Side-chain replacements in a minibinder against a Bdellovibrio peptidase C39-like domain-containing protein

Target sequence: MKNIGLLLTAVLFWGSVSLAQALPEEGALRHLMLDQKDELFYDRGVIPANQSSSLCGPTSAANWLQLQAQTFSKEELVDLIKETGEALRPHYIEINRGLLETDLVRFLKILDTKLNIKRDFVIKGRTNFNIEEVWSDKIQILMLNYTEIRPQNPPGRGGRFPPRRDIPFPDDMLNDRPPVRGNHFVLKVFADKEKGLIGVIDPESPTRYTWLQAGSENFVRPAGREDFKEFAFGIPLRWTVLSLIEEK

Starting binder sequence: SILDAMRKELAAMEKEVDRRLAEIRAAGKPEPIEVLNLITRVEQAADAVAKYKWQQKVDAYRRR

Co-folded model of the target and the binder:
């Protein structure tokens, strides 16, 4: 060990190889990662097509498995989700109603058992969640919460104002519109605290990495175009990290 | 009807949540995640009812 140059070269080589093998190339995601809206779920009788929004947890769990294994076809992943969902019925858990964190941990453990994988999981949520938990180098399933951002001064009120043309329904009908809100599971695969960036595989759009920018408290914002397709209004949503699941 | 089935499920869940919350209060030591899960399930069922009712209104309006 008399040559410092050889030592530095070896360190850089191993570091570079390690980083390159941490995440699949984005071009590979289309072939590796399962989309929660995949027609295979309907074709194989896992859920009715109109309930694919309930599959974000199971799909994230299967994508976590595939991220590490990279050996499953999409058909195999869908069949694993179906079989695991059937195994949940004795516990009164139905995947077509959506999973909560505790349900998803049970889903993960049943899935692992089918494959002779032994993992233990911890839930860090909802009561005392601290955004600092996401800066771990662990793979995590994040439970995101989204709520509708409402204008401070709603337009078109006062009886004599005409309806706005970007609001296609009468005001009295719009009073009955339920606010947009919900939860969504995503698979966190990367975090950079210095940049405030969180890289996820979103089972709703798994063919690319989705980048989240951390804000104050537990807020996150998706980088790039935000898609507000639940209503034709393009309603803006606020996203927070509510809890997470990680391996112990 | 679909709506009637959803309303029956919601009412059953509300009753069960009320029962479980009363048991937890009597025991004096609520598990935070258990309470949050009960509340979340009621909220999800209520949201499903509200979304279905809204969709019925939208469909009726578009037919006129």
């Amino acid at each position: 060990m008399k040559n410092i140059g050889l030592l530095l070269t070896a360190v850089l080589f191993w570091g570079s190889v390690s980083l390159a093998q941490a995440l699949p190339e984005e071009g590979a995601l289309r072939h590796l990662m399962l989309d929660q809206k995949d027609e295979l779920f309907y074709d194989r009788g896992v859920i009715p097509a109109n309930q694919s929004s309930s599959l974000c947890g199971p799909t994230s769990a299967a994508n976590w498995l595939q991220l590490q294994a990279q050996t499953f076809s999409k058909e195999e992943l869908v069949d694993l989700i179906k079989e695991t969902g059937e195994a949940l019925r004795p516990h009164y858990i139905e995947i077509n109603r959506g999973l909560l964190e505790t349900d998803l941990v049970r889903f993960l453990k049943i899935l692992d058992t089918k494959l002779n994988i032994k993992r233990d999981f911890v839930i860090k949520g909802r009561t005392n969640f601290n955004i600092e938990e996401v800066w771990s180098d662990k793979i995590q399933i994040l439970m995101l919460n989204y709520t509708e951002i409402r204008p401070q001064n709603p337009p078109g009120r006062g009886g004599r104002f005409p309806p706005r043309r970007d609001i296609p329904f009468p005001d009295d009908m719009l009073n009955d519109r339920p606010p947009v809100r919900g939860n969504h599971f995503v698979l966190k695969v990367f975090a950079d605290k210095e940049k405030g960036l969180i890289g996820v595989i979103d089972p709703e759009s798994p063919t690319r990495y989705t980048w989240l920018q951390a804000g104050s408290e537990n807020f996150v914002r998706p980088a790039g175009r935000e898609d507000f397709k639940e209503f034709a209004f393009g309603i803006p949503l606020r996203w927070t990290v509510l809890s997470l699941i990680e391996e112990k | 009807s679909i709506l009637d089935a959803m309303r029956k499920e919601l009412a059953a869940m509300e009753k069960e949540v009320d029962r479980r919350l009363a048991e937890i209060r009597a025991a004096g030591k609520p598990e935070p995640i258990e309470v949050l899960n009960l509340i979340t399930r009621v909220e999800q069922a209520a949201d499903a009812v509200a979304k279905y009712k809204w969709q019925q209104k939208v469909d009726a309006y578009r037919r006129r």

The 64-residue binder met the target through its second helix. One end of that helix lay against target Leu100, Thr102, Asp103 and Arg126, the middle passed Arg181, and the other end rested on a stretch of loops and helix from Phe169 to Pro178. All structures and binding outcomes described here were computed, and none was measured. The starting sequence served as the first working design.

Mutant 1. Binder tryptophan 54, which lay against target Phe169, Met173, Leu174, Asp176, Arg177 and Pro178, was changed to methionine. Predicted association was strongly disfavored relative to the working design. The mutant could not be placed reliably on the target, perhaps because a thin, flexible chain could not cover the same surface as a broad ring.

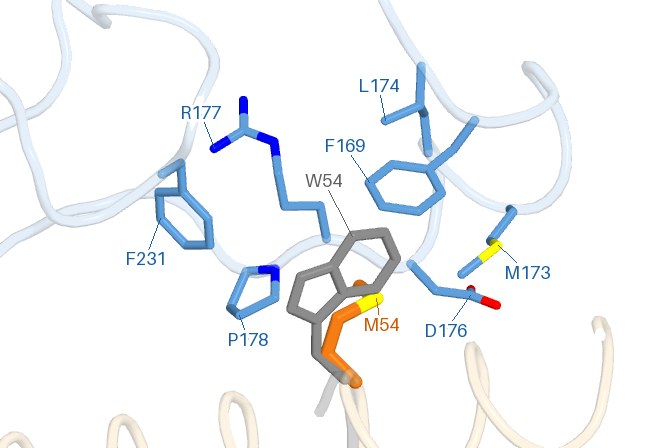
Tryptophan 54 (old side chain, gray) to methionine (new, orange), overlaid on the earlier pose, with target residues including Phe169, Met173 and Pro178 in blue. The close-ups each come from a single predicted structure, whose polar contacts are dashed; some don't hold up in repeat predictions, and the text doesn't count them.

Mutant 2. The binder replacements were lysine 57 to glutamine and tyrosine 61 to glutamine. Lys57 had formed a salt bridge with target Asp176, while Tyr61 had touched Phe169, Pro170 and Met173. Predicted binding worsened. Both glutamines reached Met173 and Gln61 kept Pro170, but the salt bridge and position 61's contact with Phe169 disappeared, as did binder Trp54's contact with target Leu174. Losing either the charge or the ring could have been responsible.

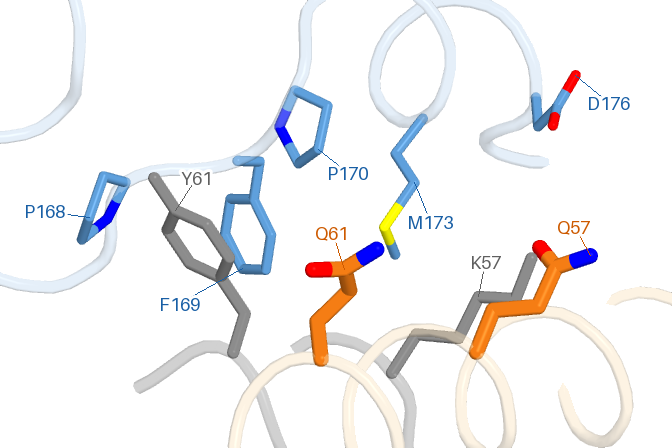
Lysine 57 and tyrosine 61 to glutamine, near target Phe169, Pro170, Met173 and Asp176.

Mutant 3. The binder was modified by changing tryptophan 54 to glutamate, removing the ring from the target patch around Met173 and Pro178. Its modelled affinity fell sharply, and no dependable pose emerged. A carboxylate probably suited this partly nonpolar surface poorly, especially beside target Asp176.

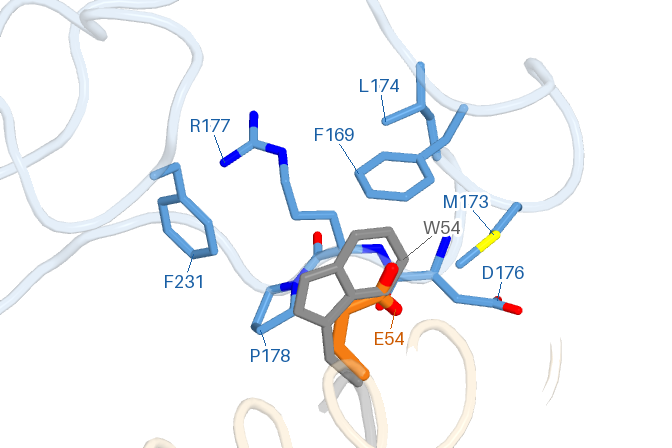
Tryptophan 54 to glutamate, overlaid on the earlier pose, with target Met173, Asp176 and Pro178.

Mutant 4. Binder lysine 57, the partner of target Asp176, was changed to histidine. Computed association was heavily disfavored, and the binder's placement became uncertain. Histidine is shorter and mostly neutral, so it probably could not sustain the salt bridge. However, mutant 2 had lost that bridge at a smaller cost, suggesting that the ring itself also fitted badly.

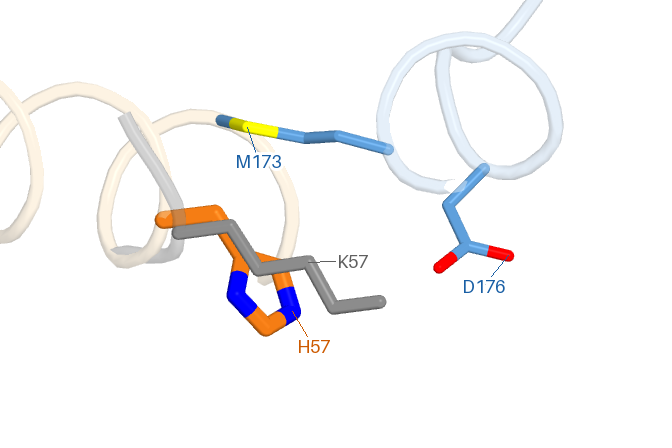
Lysine 57 to histidine, overlaid on the earlier pose, with target Met173 and Asp176.

Mutant 5. Changing binder tyrosine 61 to asparagine removed the ring that had rested on target Phe169, Pro170 and Met173. Predicted binding worsened. Asn61 retained only Met173, and binder Trp54 again lost target Leu174. A small polar amide seemed a poor substitute for an aromatic face on this hydrophobic patch.

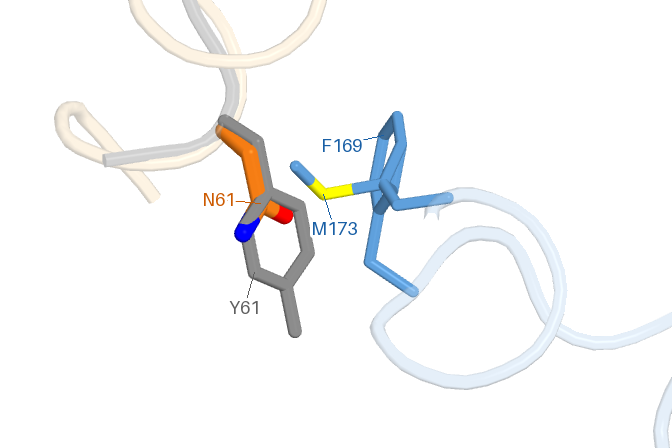
Tyrosine 61 to asparagine, with the old binder overlaid on the new pose beside target Phe169 and Met173.

Mutant 6. Binder tryptophan 54, seated against target Met173, Pro178 and their neighbors, was changed to glutamine. Expected affinity dropped steeply, with no trustworthy bound arrangement. Because glutamine is neutral, charge alone was unlikely to explain the earlier glutamate result.

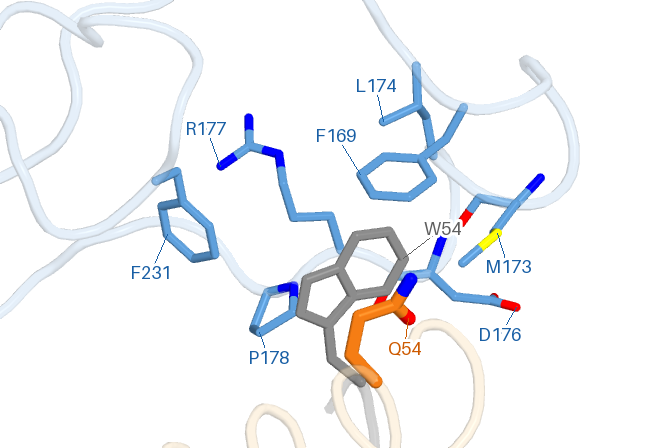
Tryptophan 54 to glutamine, overlaid on the earlier pose, with target Met173, Arg177 and Pro178.

Mutant 7. This binder combined glutamate 43 to histidine with lysine 51 to isoleucine. The old residues had only grazed target Arg181 and Pro178, respectively. Predicted association was strongly disfavored, and the pose was unresolved. Such light contacts did not explain so large a loss, and neither replacement was tested alone.

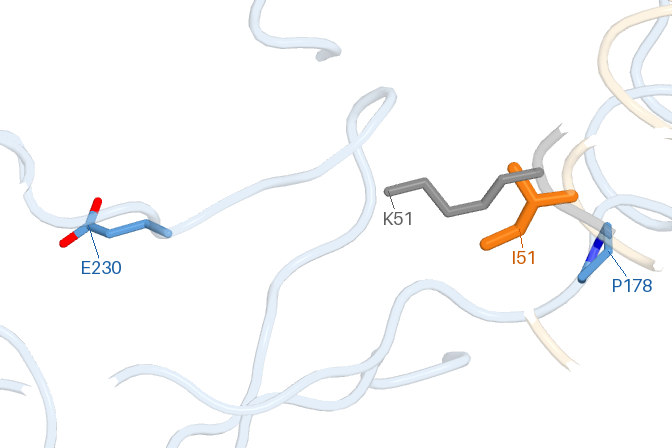
Lysine 51 to isoleucine, near target Pro178 and Glu230.

Mutant 8. The replacement was binder tryptophan 54 to valine, where the ring had spanned target residues from Phe169 to Pro178. Modelled binding worsened greatly, leaving no reliable structure to inspect. Hydrophobicity alone was apparently insufficient, since valine is nonpolar but has little reach.

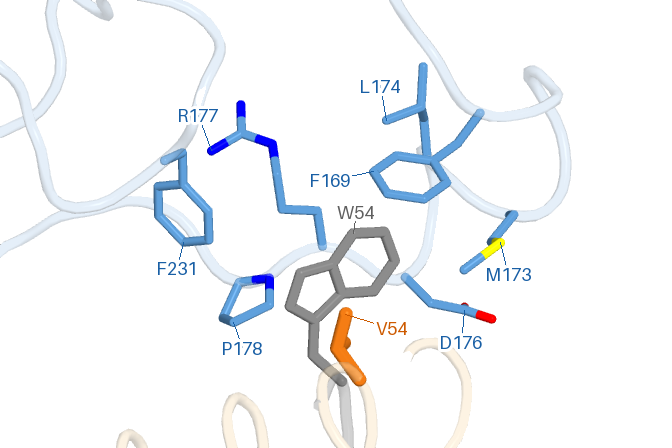
Tryptophan 54 to valine, overlaid on the earlier pose, with target Phe169, Met173 and Pro178.

Mutant 9. Binder threonine 40, which touched target Leu100 and hydrogen-bonded to Arg126, was changed to tyrosine. Computed affinity fell sharply, and the binder found no convincing position. Tyrosine also has a hydroxyl, but its ring probably carried that group too far out and crowded a close-fitting site.

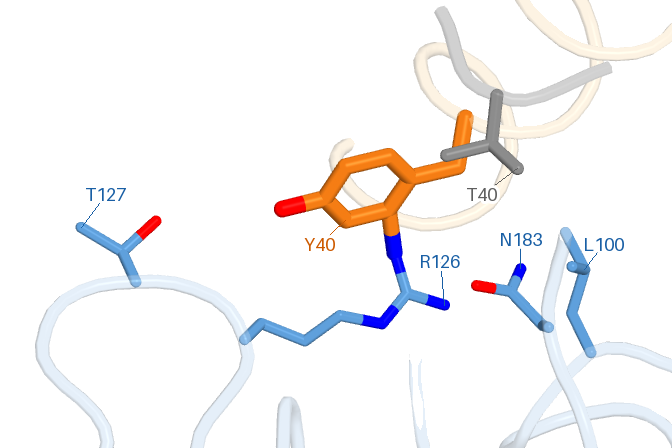
Threonine 40 to tyrosine, among target Leu100, Arg126, Thr127 and Asn183.

Mutant 10. The binder received methionine 13 to asparagine and arginine 41 to tryptophan. Met13, in the first helix, had no lasting target contact. Arg41 had touched target Leu100, hydrogen-bonded to the Gly98 backbone and formed a salt bridge with Asp103. Association was predicted to be far less favorable, with no clear pose. Losing arginine's polar interactions was a plausible cause, although Asn13 might also have disturbed the binder's fold.

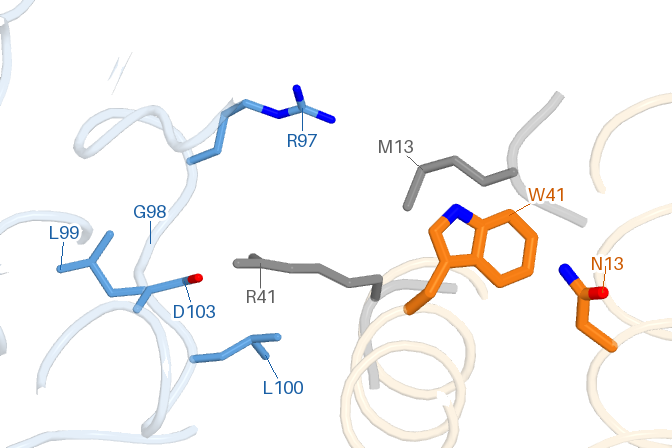
Arginine 41 to tryptophan and methionine 13 to asparagine, with target Gly98, Leu100 and Asp103.

Mutant 11. Binder glutamate 9, a first-helix residue without a steady target partner, was changed to aspartate. Predicted binding improved, and this mutant replaced the starting sequence as the working design. Asp9 formed a salt bridge with target Arg97. Binder Ile33 gained contact with target Glu101, and binder Asn37 gained hydrogen bonds to Glu101 and the Thr102 backbone while losing its bond to Arg126. Binder Trp54 lost target Leu174 here too, so that contact appeared dispensable. The shorter acid may have held its charge in a better position and slightly reseated the binder.

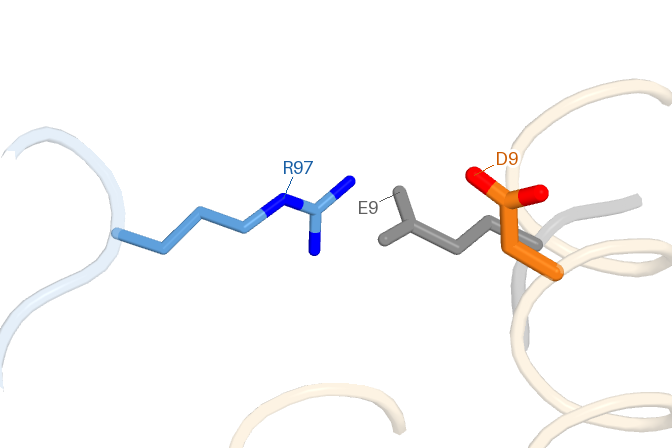
Glutamate 9 to aspartate, beside target Arg97.

Mutant 12. With Asp9 retained, the binder was modified by threonine 40 to tyrosine and aspartate 47 to tyrosine. Thr40 had engaged target Leu100 and Arg126, and Asp47 had formed a salt bridge with Arg181. Modelled affinity fell steeply, and no pose could be trusted. Tyr40 had been very costly alone, so any added cost of removing the salt bridge could not be judged.

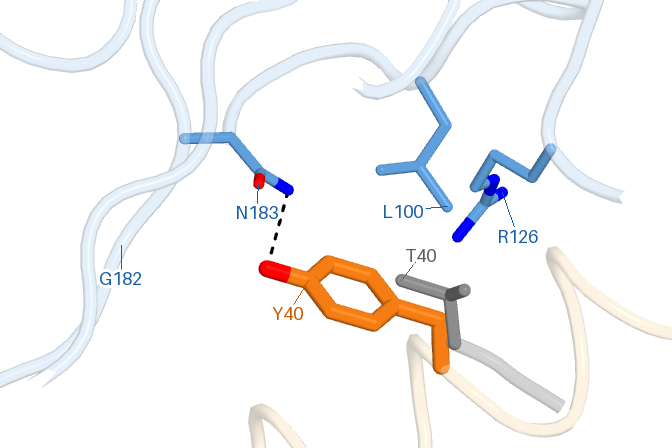
Threonine 40 to tyrosine, near target Leu100, Arg126, Gly182 and Asn183.

Mutant 13. This binder carried leucine 36 to tyrosine and asparagine 37 to phenylalanine. Leu36 had leaned on target Arg126, while Asn37 had touched Leu100 and hydrogen-bonded to Glu101 and Thr102. Computed association was strongly disfavored relative to the working design, and the placement was uncertain. Phenylalanine's side chain could not supply those hydrogen bonds, and either ring might have crowded the interface.

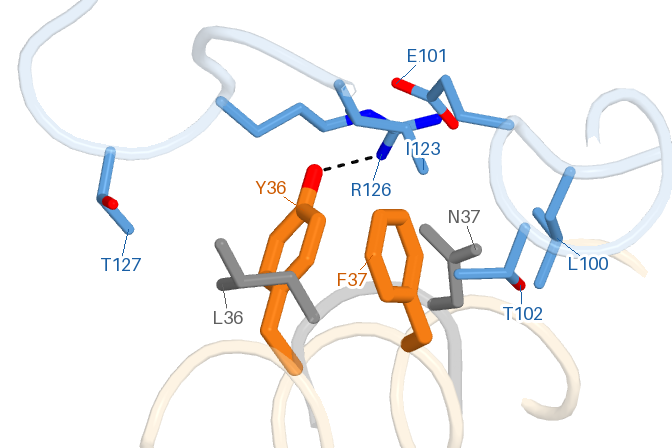
Leucine 36 to tyrosine and asparagine 37 to phenylalanine, with target Leu100, Glu101, Thr102 and Arg126.

Mutant 14. Binder isoleucine 33, nestled against target Glu101, Thr102 and Ile123, was changed to lysine. Predicted binding worsened greatly, without a well-defined complex. Although Glu101 offered an opposite charge, the site probably preferred compact nonpolar packing against Ile123.

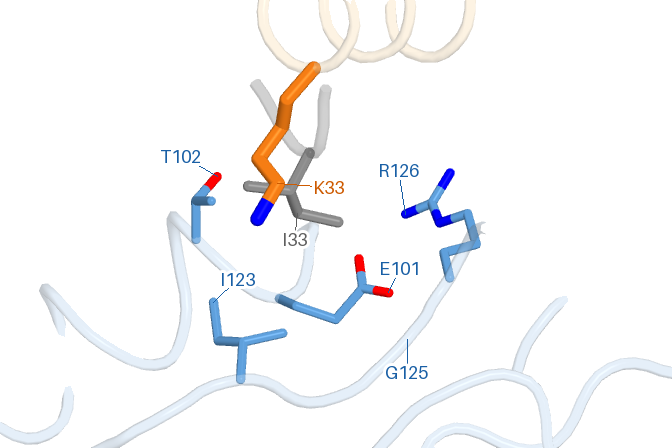
Isoleucine 33 to lysine, among target Glu101, Thr102, Ile123 and Arg126.

Mutant 15. The binder was modified by leucine 36 to serine and lysine 51 to tryptophan. Leu36 had rested on target Arg126, and Lys51 had only brushed Pro178 and Arg181. Expected affinity rose, and both replacements joined Asp9 in the working design. Ser36 still touched Arg126, while Trp51 spread over target Arg177, Pro178 and Val180. Binder Asp47 gained packing against Arg181, but Asp9 lost its salt bridge to target Arg97. The added aromatic surface was a plausible source of the gain, though neither replacement was isolated.

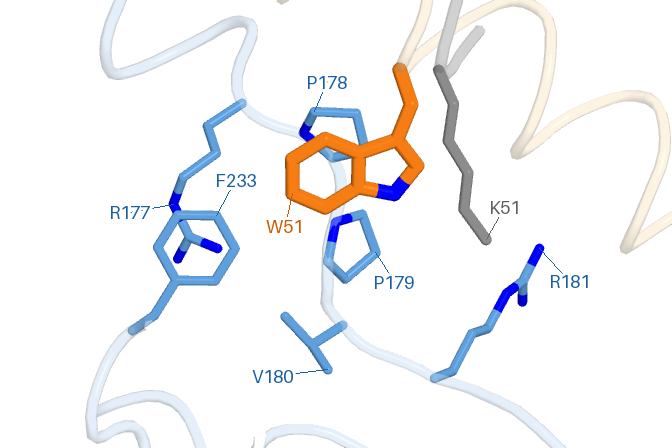
Lysine 51 to tryptophan, beside target Arg177, Pro178, Val180 and Arg181.

Mutant 16. Binder tryptophan 54, by then touching target Met173, Asp176, Arg177 and Pro178, was changed to tyrosine. Predicted association was about on par with the working design, which kept Trp54. Tyr54 preserved all those contacts except Met173, suggesting that a flat aromatic ring was the main requirement. Nearby binder Trp51, absent from the earlier mutants at this position, may also have cushioned the change.

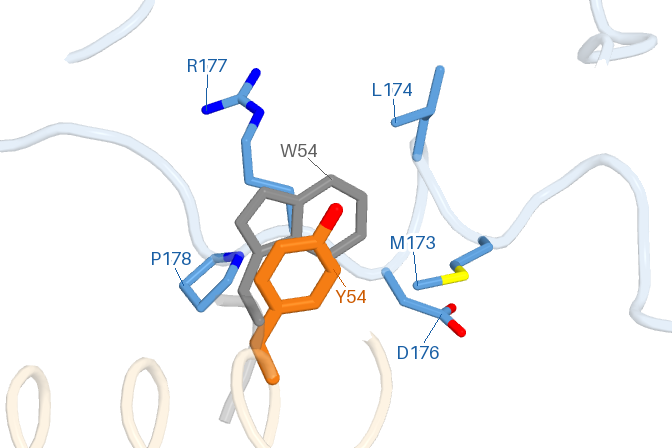
Tryptophan 54 to tyrosine, with target Met173, Asp176, Arg177 and Pro178.

The best design overall was mutant 15, carrying glutamate 9 to aspartate, leucine 36 to serine and lysine 51 to tryptophan. Its predicted binding was far better than that of the starting binder, and its interface was modelled with confidence.

Final binder sequence: SILDAMRKDLAAMEKEVDRRLAEIRAAGKPEPIEVSNLITRVEQAADAVAWYKWQQKVDAYRRR

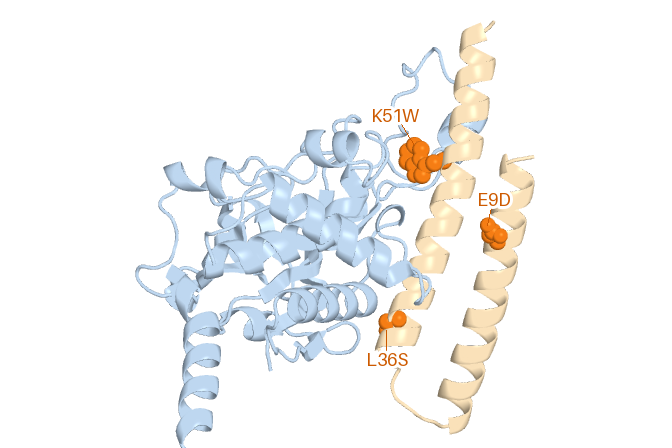
The whole final complex, with the target pale blue, the binder pale orange, and binder Asp9, Ser36 and Trp51 as orange spheres.

Against the target stretch from Phe169 to Val180, the predictions favored aromatic binder side chains: tryptophan or tyrosine at 54, tyrosine at 61, and tryptophan at 51, the last tested only together with serine at 36. Around target Leu100 and Arg126, they favored a close fit, with nonpolar isoleucine at binder position 33 and small hydrogen-bonding residues at 37 and 40. The best design also paired binder Arg41, Asp47 and Lys57 with target Asp103, Arg181 and Asp176, respectively, although the separate worth of each bridge remained uncertain. Aspartate was preferred to glutamate at binder position 9, though its salt bridge did not persist. The predictions argued against nonaromatic residues at 54, small amides at 61, histidine at 57, lysine at 33 and tyrosine at 40. From paired replacements only, they also discouraged bulky rings at 36, 37 and 41, and histidine at 43 combined with isoleucine at 51.